Nanobody variants against a DUF1257 domain-containing protein: a residue-by-residue review

Target, a DUF1257 domain-containing protein from Microcystis aeruginosa (possibly one domain of it): MQNKRGGGGHFSVLRTKITDPEILVKSLQDLGIIVKREANVRGSNGQRVRVDIVAVLEGDYDLGWIRNTDGSFDLIVDILGVAKKHSQTELINSINAKYAVNKTLKEIKERGLN

Starting binder, a nanobody of 118 residues: QVQLQESGGGLVQAGGSLRLSCAASGYTSGIDAMGWYRQAPGKEREFVAAINRRGNTDYADSVKGRFTISRDNAKNTVYLQMNSLKPEDTAVYYCAAIVNSVILPIYWGQGTQVTVSS

Computed backbone of the complex, before any changes:
Amino acid sequence: MQNKRGGGGHFSVLRTKITDPEILVKSLQDLGIIVKREANVRGSNGQRVRVDIVAVLEGDYDLGWIRNTDGSFDLIVDILGVAKKHSQTELINSINAKYAVNKTLKEIKERGLN
Amino acid sequence: QVQLQESGGGLVQAGGSLRLSCAASGYTSGIDAMGWYRQAPGKEREFVAAINRRGNTDYADSVKGRFTISRDNAKNTVYLQMNSLKPEDTAVYYCAAIVNSVILPIYWGQGTQVTVSS
């Protein structure tokens, strides 16, 4: 049984490998996405949930991320919104890909500067 | 991997009813939502209905009040009850499953034809 932490109603909570919120924010901005911090994720039927980072999307659905105690982030998403608009799946994939690239670049720069 | 098998399609007169079934197998414990989509000739595939793990549902406006999605959690099977069918509902109906993973992969069935004659 999947219990939502910080979610309600239609929201699903998906574990991610994201650990660096600044890289996540940069990745969203690189994709042209408006970012809010410590804000509400919009869901279907006007539902809201408070999260650490919000990707503000067109339409009625946002994507959100909330930090776990182990430092990793969970993705907060209304899965019915994903079902209605498959473009959200493509966007989530693009965000994860951009994050991985930006994390690798940061690690390379840090090793090269030292 | 998730495999999806649709059944229940066919030919029906306008005003009639059909019930589609979709059975999931493979990595079913990761399925977060299942749904139905349809594609008429010359058109893009469009959303029809979905149901999540908690039993919450959503529908396309064009089918609200006529179609009902339901789920048998024990069998990993979803159903689409289609009532008051119209010729405009004619399409190949596809089952889909959205898996709880970082990338939210979507698995598709092969489709089942629904034809509504006037």

The binding effects discussed here came from structure-based prediction; none was measured. Binder numbering is sequential along the chain, not an antibody scheme.

The site on the target combined a helical surface (Ile79, Leu80, Val82, Ala83, Lys84, His86, Thr89, Ile92, Asn93, Asn96) with a strand (Ser12, Leu14, Arg15) and nearby loops (His10, Phe11, Thr16, Lys17). Much of it was greasy, with polar edges and a positive charge at Lys84. In the starting pose, the binder's CDR3 lay over the helices and Leu14, with Leu104 touching target Leu14, Ile79 and Val82. CDR2 covered Leu80, Lys84, His10 and the glycine-rich loop, and CDR1 reached Ser12 and Ile79. Framework residues Tyr37, Phe47 and Trp108 met the target around Ala83 and His86. This starting nanobody was the first reference.

1. The first variant carried two neighboring CDR2 replacements, R53G and R54P. Arg53 had no steady contact with the target, while the side chain of Arg54 hydrogen-bonded to the backbone of target Gly9. The short version for R53G with R54P: likely much worse binding, so the reference stayed. The model found no reliable placement for either new residue. Neither glycine nor proline can replace arginine's long, charged side chain, which may have mattered at position 54, but the pair was not separated.

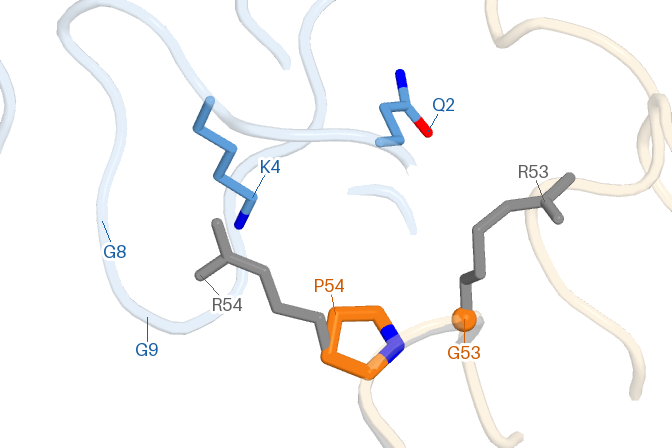
R53G and R54P near target residues Gln2, Lys4, Gly8 and Gly9, with the variant laid onto the earlier pose; old side chains are gray, new ones orange and target residues blue. Dashes in these pictures mark polar contacts in a single prediction; the discussion ignores those that don't recur across predictions.

2. Next came I51S in CDR2 and N100R in CDR3. Ile51 only grazed target Leu80, and Asn100 packed against target Leu14. Comment attached to I51S with N100R: the pair seemed not to matter for predicted binding, and the reference was kept. Ser51 still grazed Leu80 and Arg100 still lay against Leu14. The unchanged contacts fit the flat result, though two opposing effects could also have cancelled.

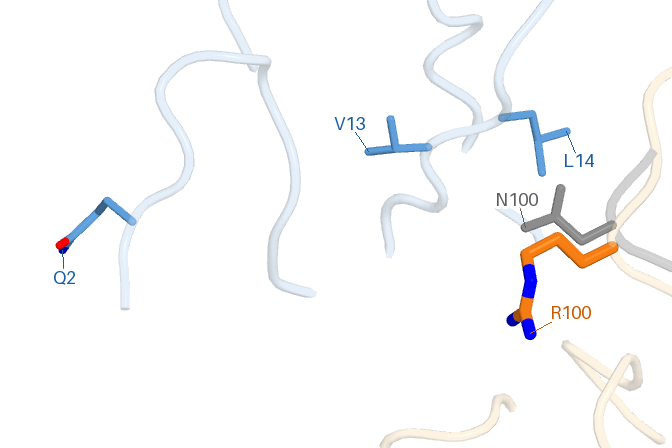
N100R beside target residues Gln2, Val13 and Leu14.

3. This variant made one replacement, L104T, in CDR3. Leu104 sat among target residues Leu14, Ile79 and Val82. My guess from the model is that L104T weakened binding severely; it was not carried forward. No dependable pose remained for Thr104. Threonine is smaller and more polar than leucine, which probably suited this greasy patch poorly.

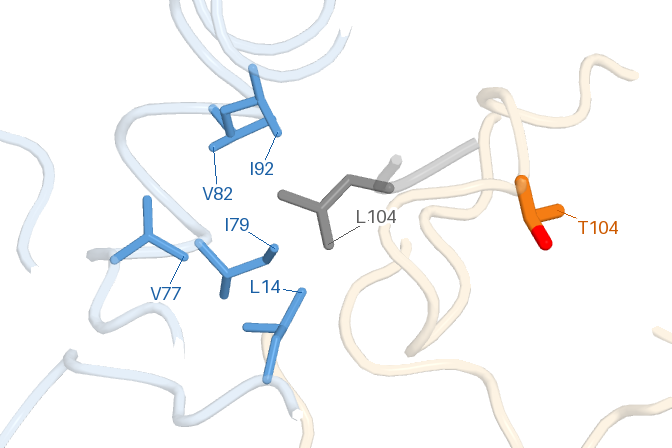
L104T near target residues Leu14, Val77, Ile79, Val82 and Ile92, with the variant laid onto the earlier pose.

4. D32E lengthened an acidic side chain in CDR1 without changing its charge. Asp32 had hydrogen-bonded to target Ser12. The short version for D32E: likely better binding, and Glu32 entered the reference. The new residue gave up the Ser12 bond and lay against target Leu14. Elsewhere, Arg54 gained contact with target Gly8, and Ile106 with target Thr89. The longer side chain probably helped by reaching Leu14.

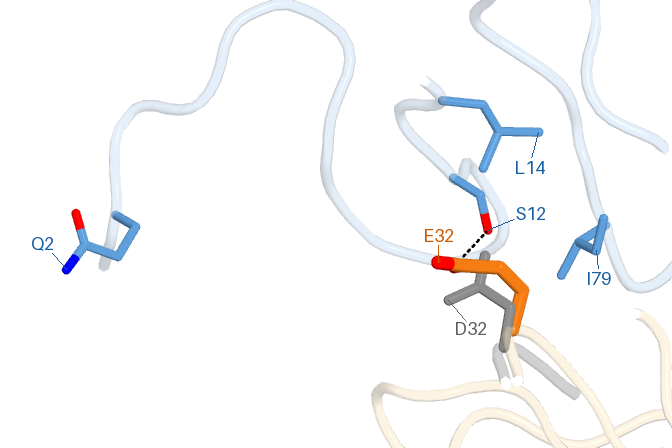
D32E beside target residues Gln2, Ser12, Leu14 and Ile79.

5. D58L replaced an acidic CDR2 residue with a greasy one. Asp58 touched target Leu80 and Lys84 and formed a salt bridge with Lys84. Comment attached to D58L: by prediction, it seemed not to matter for binding, and Asp58 was retained. Leu58 kept contact with both target residues but lost the salt bridge. Greasy contact may have compensated for the missing charge pair.

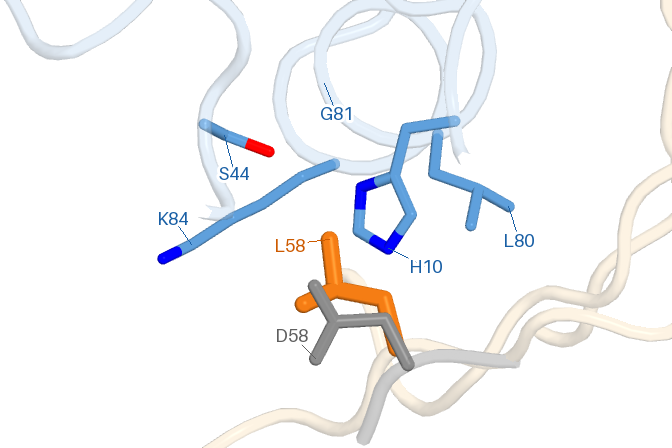
D58L near target residues His10, Ser44, Leu80, Gly81 and Lys84.

6. Two replacements were made together: A50V in CDR2 and L104A in CDR3. Ala50 only skimmed target Leu80 and Ala83; Leu104, in the current reference, packed against target Leu14, Thr89 and Ile92. My guess from the model is that A50V with L104A weakened binding greatly, and the reference did not change. Neither new side chain had a trustworthy position. Alanine's small size probably left the greasy contacts of residue 104 unfilled, but any contribution from Val50 remained unknown.

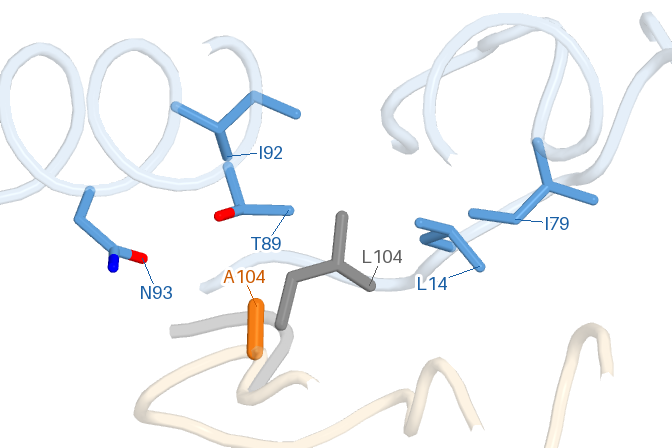
L104A near target residues Leu14, Ile79, Thr89, Ile92 and Asn93, with the variant laid onto the earlier pose.

7. N52P changed a CDR2 residue whose side chain lay against target Leu80. The short version for N52P: likely much worse binding, and Asn52 remained in the reference. The model gave no convincing placement for Pro52. Proline's rigid ring may have disturbed the loop, though the contacts cannot confirm that.

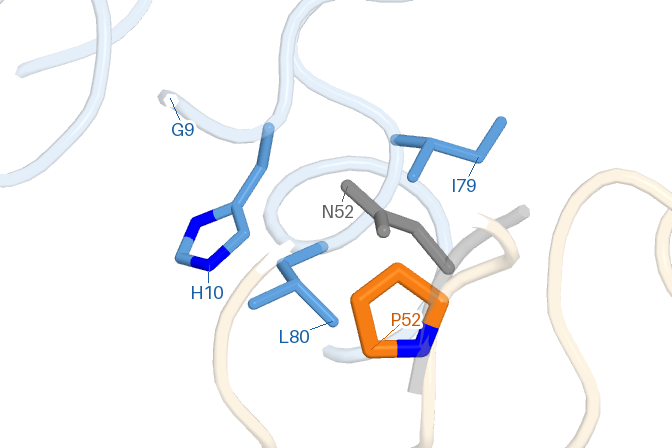
N52P near target residues Gly9, His10, Ile79 and Leu80.

8. T57L in CDR2 was paired with N100P in CDR3. Thr57 made only slight contact with target His10 and Leu80, while Asn100 packed against target Leu14. Comment attached to T57L with N100P: together they seemed to hurt predicted binding, and neither was adopted. Leu57 kept its light touch on Leu80 but not on His10, and Pro100 still met Leu14. Framework Trp108 lost its contact with target His86. That loss may have contributed, but nothing showed which replacement caused it.

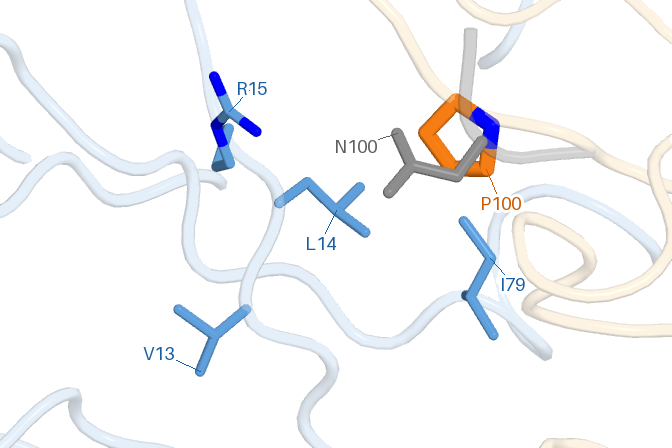
N100P beside target residues Val13, Leu14, Arg15 and Ile79.

9. E32N and R54M altered CDR1 and CDR2 together. Glu32 lay against target Leu14; Arg54 touched target Gly8 and its side chain hydrogen-bonded to the backbone of target Phe11. My guess from the model is that E32N with R54M weakened binding by a large margin, so the reference held. Asn32 shifted its contact to target Ile79, and Met54 made only faint contact with target Gly9. Asp58 gained a hydrogen bond to target Tyr61, but Ile106 lost target Thr89. Methionine's lack of charge probably cost the bond to Phe11; the share owed to each replacement was unresolved.

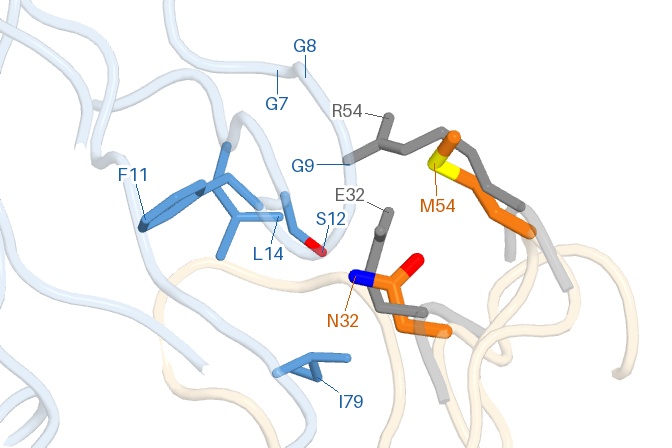
R54M and E32N near target residues Gly7, Gly8, Gly9, Phe11, Ser12, Leu14 and Ile79.

10. N56F in CDR2 was combined with L104M in CDR3. Asn56 packed against target His10, and Leu104 against target Leu14, Thr89 and Ile92. The short version for N56F with L104M: likely no change in binding, and the reference was left alone. Phe56 kept His10 and added target Gly9, while Met104 retained all three of leucine's contacts. Methionine is also greasy and similar in bulk, which probably explains the preserved contacts there.

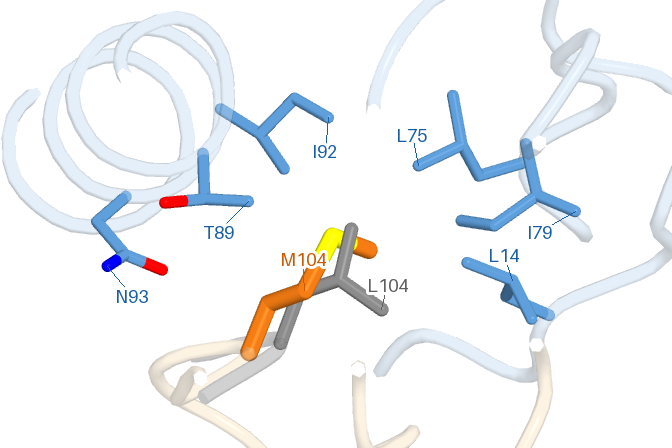
L104M near target residues Leu14, Leu75, Ile79, Thr89, Ile92 and Asn93.

11. N52I in CDR2 was tried with I103L in CDR3. Asn52 touched target Leu80; Ile103 packed against target Asn93 and also hydrogen-bonded to it through its own backbone. Comment attached to N52I with I103L: the pair seemed to hurt predicted binding badly, and both original residues stayed. No position could be trusted for either new side chain. Isoleucine lacks asparagine's polarity, which may have mattered at position 52, but the change at 103 clouds that reading.

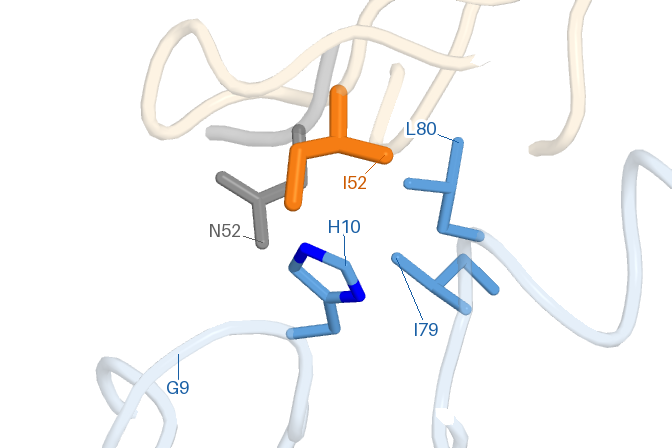
N52I near target residues Gly9, His10, Ile79 and Leu80.

12. The next pair was I51L in CDR2 and L104H in CDR3. Ile51 merely brushed target Leu80, while Leu104 packed against target Leu14, Thr89 and Ile92. My guess from the model is that I51L with L104H weakened binding drastically; the reference was unchanged. Neither replacement had a confident placement. Histidine is more polar than leucine and probably fitted the greasy surroundings poorly, although I51L was not tested separately.

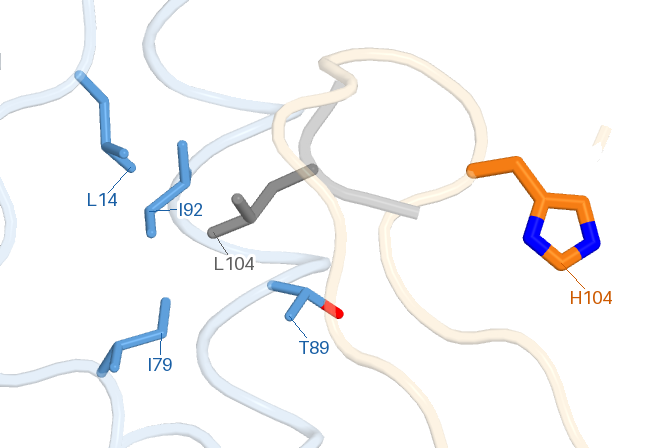
L104H near target residues Leu14, Ile79, Thr89 and Ile92, with the variant laid onto the earlier pose.

13. D58E in CDR2 accompanied I98T in CDR3. Asp58 packed against target Leu80 and Lys84 and held a salt bridge with Lys84; Ile98 packed against target Ile79, Val82 and Ala83. The short version for D58E with I98T: likely worse binding, and neither entered the reference. Glu58 kept the salt bridge and Leu80, but Thr98 retained only Ile79. Tyr37 and Trp108 lost packing on target His86, and binder Lys64 came near the like-charged target Lys84. Asn100 gained a hydrogen bond to the backbone of target Val13. Threonine's smaller greasy surface may have contributed, but the pair leaves the cause open.

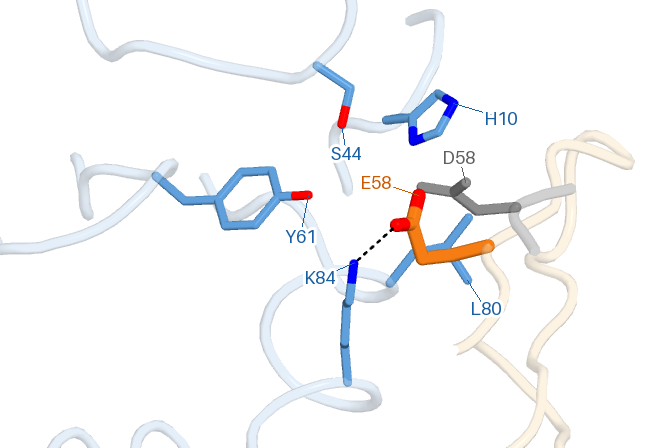
D58E near target residues His10, Ser44, Tyr61, Leu80 and Lys84.

14. N52W placed a large aromatic side chain in CDR2, where Asn52 had packed against target Leu80. Comment attached to N52W: it seemed to hurt predicted binding severely, and Asn52 stayed. Trp52 had no reliable pose. Its bulk may have been too much for this position.

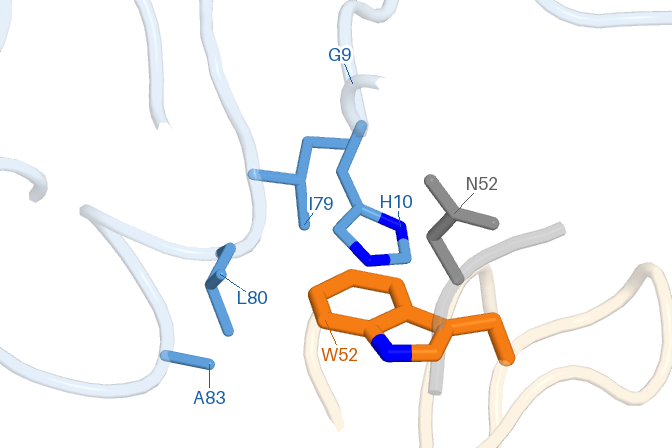
N52W near target residues Gly9, His10, Ile79, Leu80 and Ala83.

15. Two CDR3 replacements followed, N100F and P105L. Asn100 packed against target Leu14; Pro105 had no steady target contact. My guess from the model is that N100F with P105L strengthened binding, and both joined Glu32 in the reference. Phe100 kept Leu14 and extended to target Arg15 and Thr16, while Leu105 still had no steady contact. Arg54 lost its packing on target Gly8. Phenylalanine's larger surface probably helped, but an indirect effect of Leu105 was not ruled out.

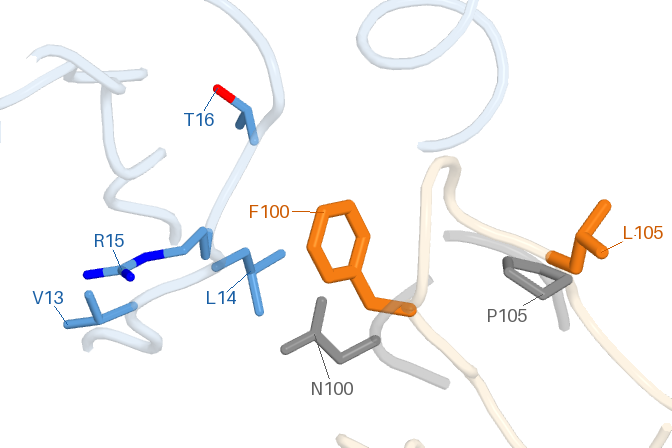
N100F and P105L near target residues Val13, Leu14, Arg15 and Thr16.

16. A50N in CDR2 was paired with L104E in CDR3. Ala50 lightly touched target Leu80 and Ala83. Leu104 now packed against target Thr89 and Ile92, with its backbone hydrogen-bonded to target Asn93. The short version for A50N with L104E: likely far worse binding, so the reference persisted. The model could not place either new residue with confidence. A negative charge at position 104 was probably a poor match for the greasy contacts, while the effect of Asn50 was not isolated.

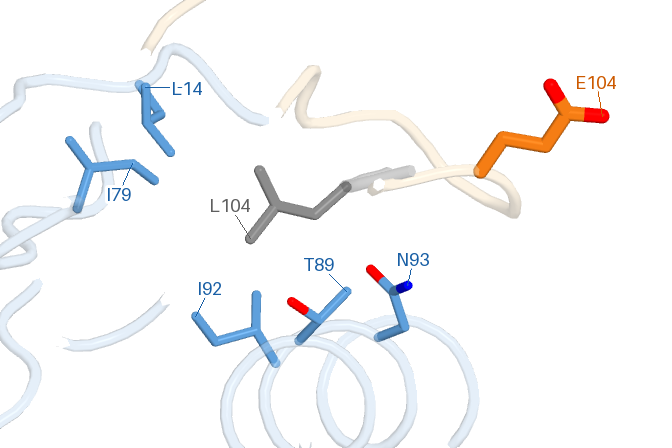
L104E near target residues Leu14, Ile79, Thr89, Ile92 and Asn93, with the variant laid onto the earlier pose.

17. N52D in CDR2 was combined with L104M in CDR3. Asn52 touched target Leu80; Leu104 packed against target Thr89 and Ile92 and used its backbone to hydrogen-bond to target Asn93. Comment attached to N52D with L104M: together they seemed to help predicted binding, and both were carried forward. Asp52 and Met104 each added contact with target Ile79 while preserving the earlier contacts at their positions. Phe100 lost target Arg15. The added contact with Ile79 may have helped, but the credit could not be divided.

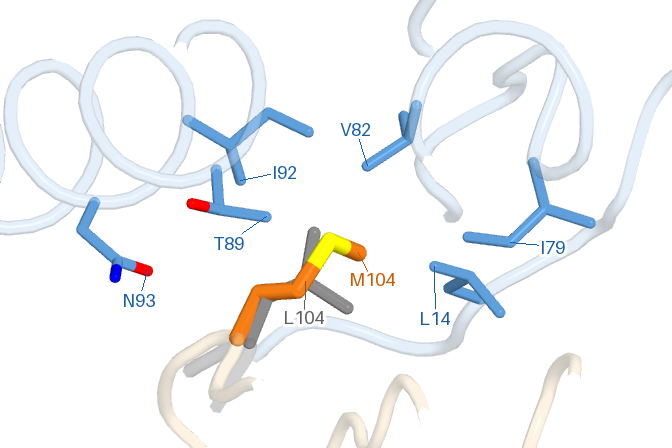
L104M near target residues Leu14, Ile79, Val82, Thr89, Ile92 and Asn93.

18. D52M introduced a greasy CDR2 side chain, while M104L restored leucine in CDR3. Asp52 packed against target Ile79 and Leu80; Met104 packed against target Ile79, Thr89 and Ile92, with its backbone bonded to target Asn93. My guess from the model is that D52M with M104L left binding unchanged, and the reference kept Asp52 and Met104. Met52 retained both contacts and added target His10. Leu104 lost Ile79 but kept the others. Arg54 regained target Gly8, Phe100 regained target Arg15, and Asp58 replaced Asn56 in contacting target His10. These exchanges may have balanced out.

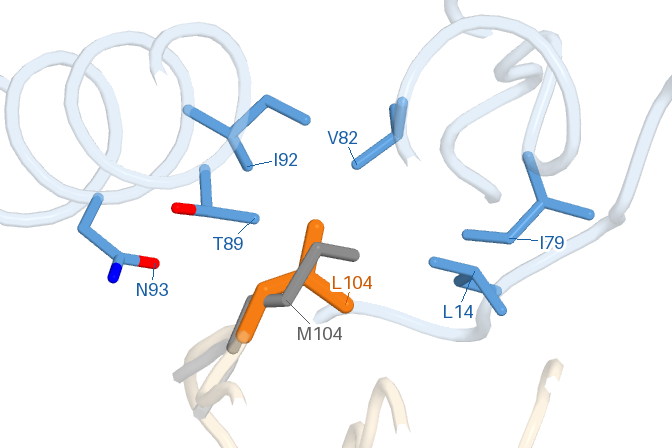
M104L near target residues Leu14, Ile79, Val82, Thr89, Ile92 and Asn93.

19. S101A and I106Y both changed CDR3. Ser101 only grazed target Arg15, whereas Ile106 packed against target His86 and Thr89. The short version for S101A with I106Y: likely worse binding, and the reference was retained. Ala101 still grazed Arg15. The Tyr106 side chain hydrogen-bonded to the backbone of target Val82 and kept Thr89, but lost His86. Tyr37 also lost its hydrogen bond and packing with His86, and Ile98 lost target Ile79. Phe100 gained target Thr16 and Leu75. Tyrosine's greater bulk may have disturbed the His86 contacts, though the paired change prevents a firm assignment.

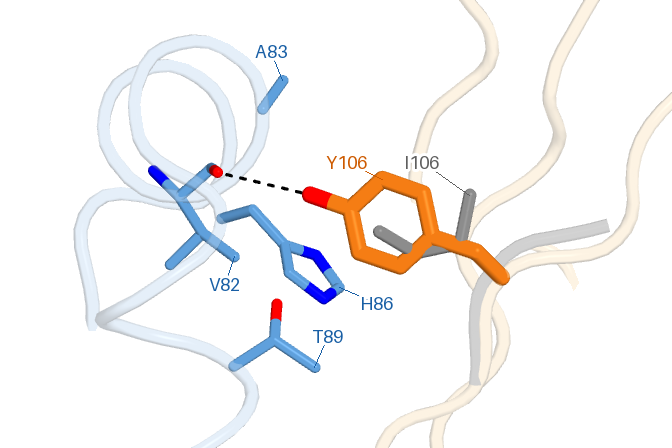
I106Y near target residues Val82, Ala83, His86 and Thr89.

The best design overall was therefore the variant from paragraph 17, carrying D32E, N52D, N100F, L104M and P105L. It was predicted to bind far better than the starting nanobody, with a confident modelled interface.

Final binder: QVQLQESGGGLVQAGGSLRLSCAASGYTSGIEAMGWYRQAPGKEREFVAAIDRRGNTDYADSVKGRFTISRDNAKNTVYLQMNSLKPEDTAVYYCAAIVFSVIMLIYWGQGTQVTVSS

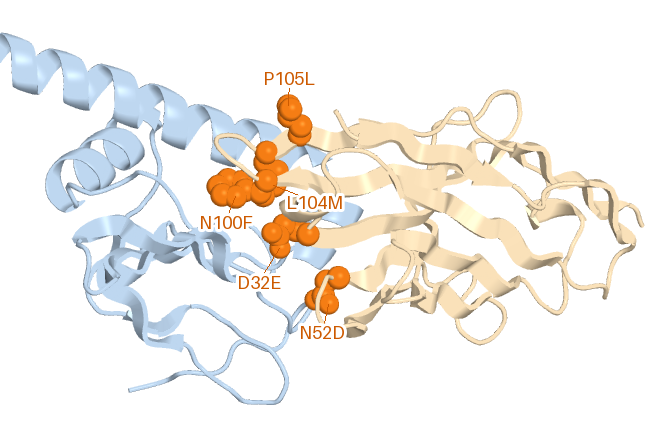
The whole final complex, with the target in pale blue, the binder in pale orange and the side chains that differ from the start as orange spheres.

What this target wants from a binder, as far as the predictions go, is first a greasy side chain of leucine or methionine size at position 104, facing Ile79, Thr89 and Ile92. Threonine alone was predicted to be very damaging there; alanine, histidine and glutamate appeared only in pairs, but all those pairs fared very badly. Position 32 favored glutamate over aspartate. Position 100 tolerated arginine in one pair, and phenylalanine belonged to an improving pair, so a broad side chain against Leu14 looks promising but unproven.

Position 52 is best kept as asparagine, aspartate or possibly methionine. Proline and tryptophan each did great predicted harm alone, and isoleucine did so in a pair. Neither polarity nor size alone explains that pattern. At position 58, contact with Leu80 and Lys84 seems more important than charge, since leucine matched aspartate.

The predictions also favor keeping Arg54, Ile98 and Ile106, along with Tyr37 and Trp108 near His86. Changes at 54, 98 and 106 were tested only in pairs, so that advice is cautious. The clearest things to avoid are a small polar residue at 104 and proline or tryptophan at 52.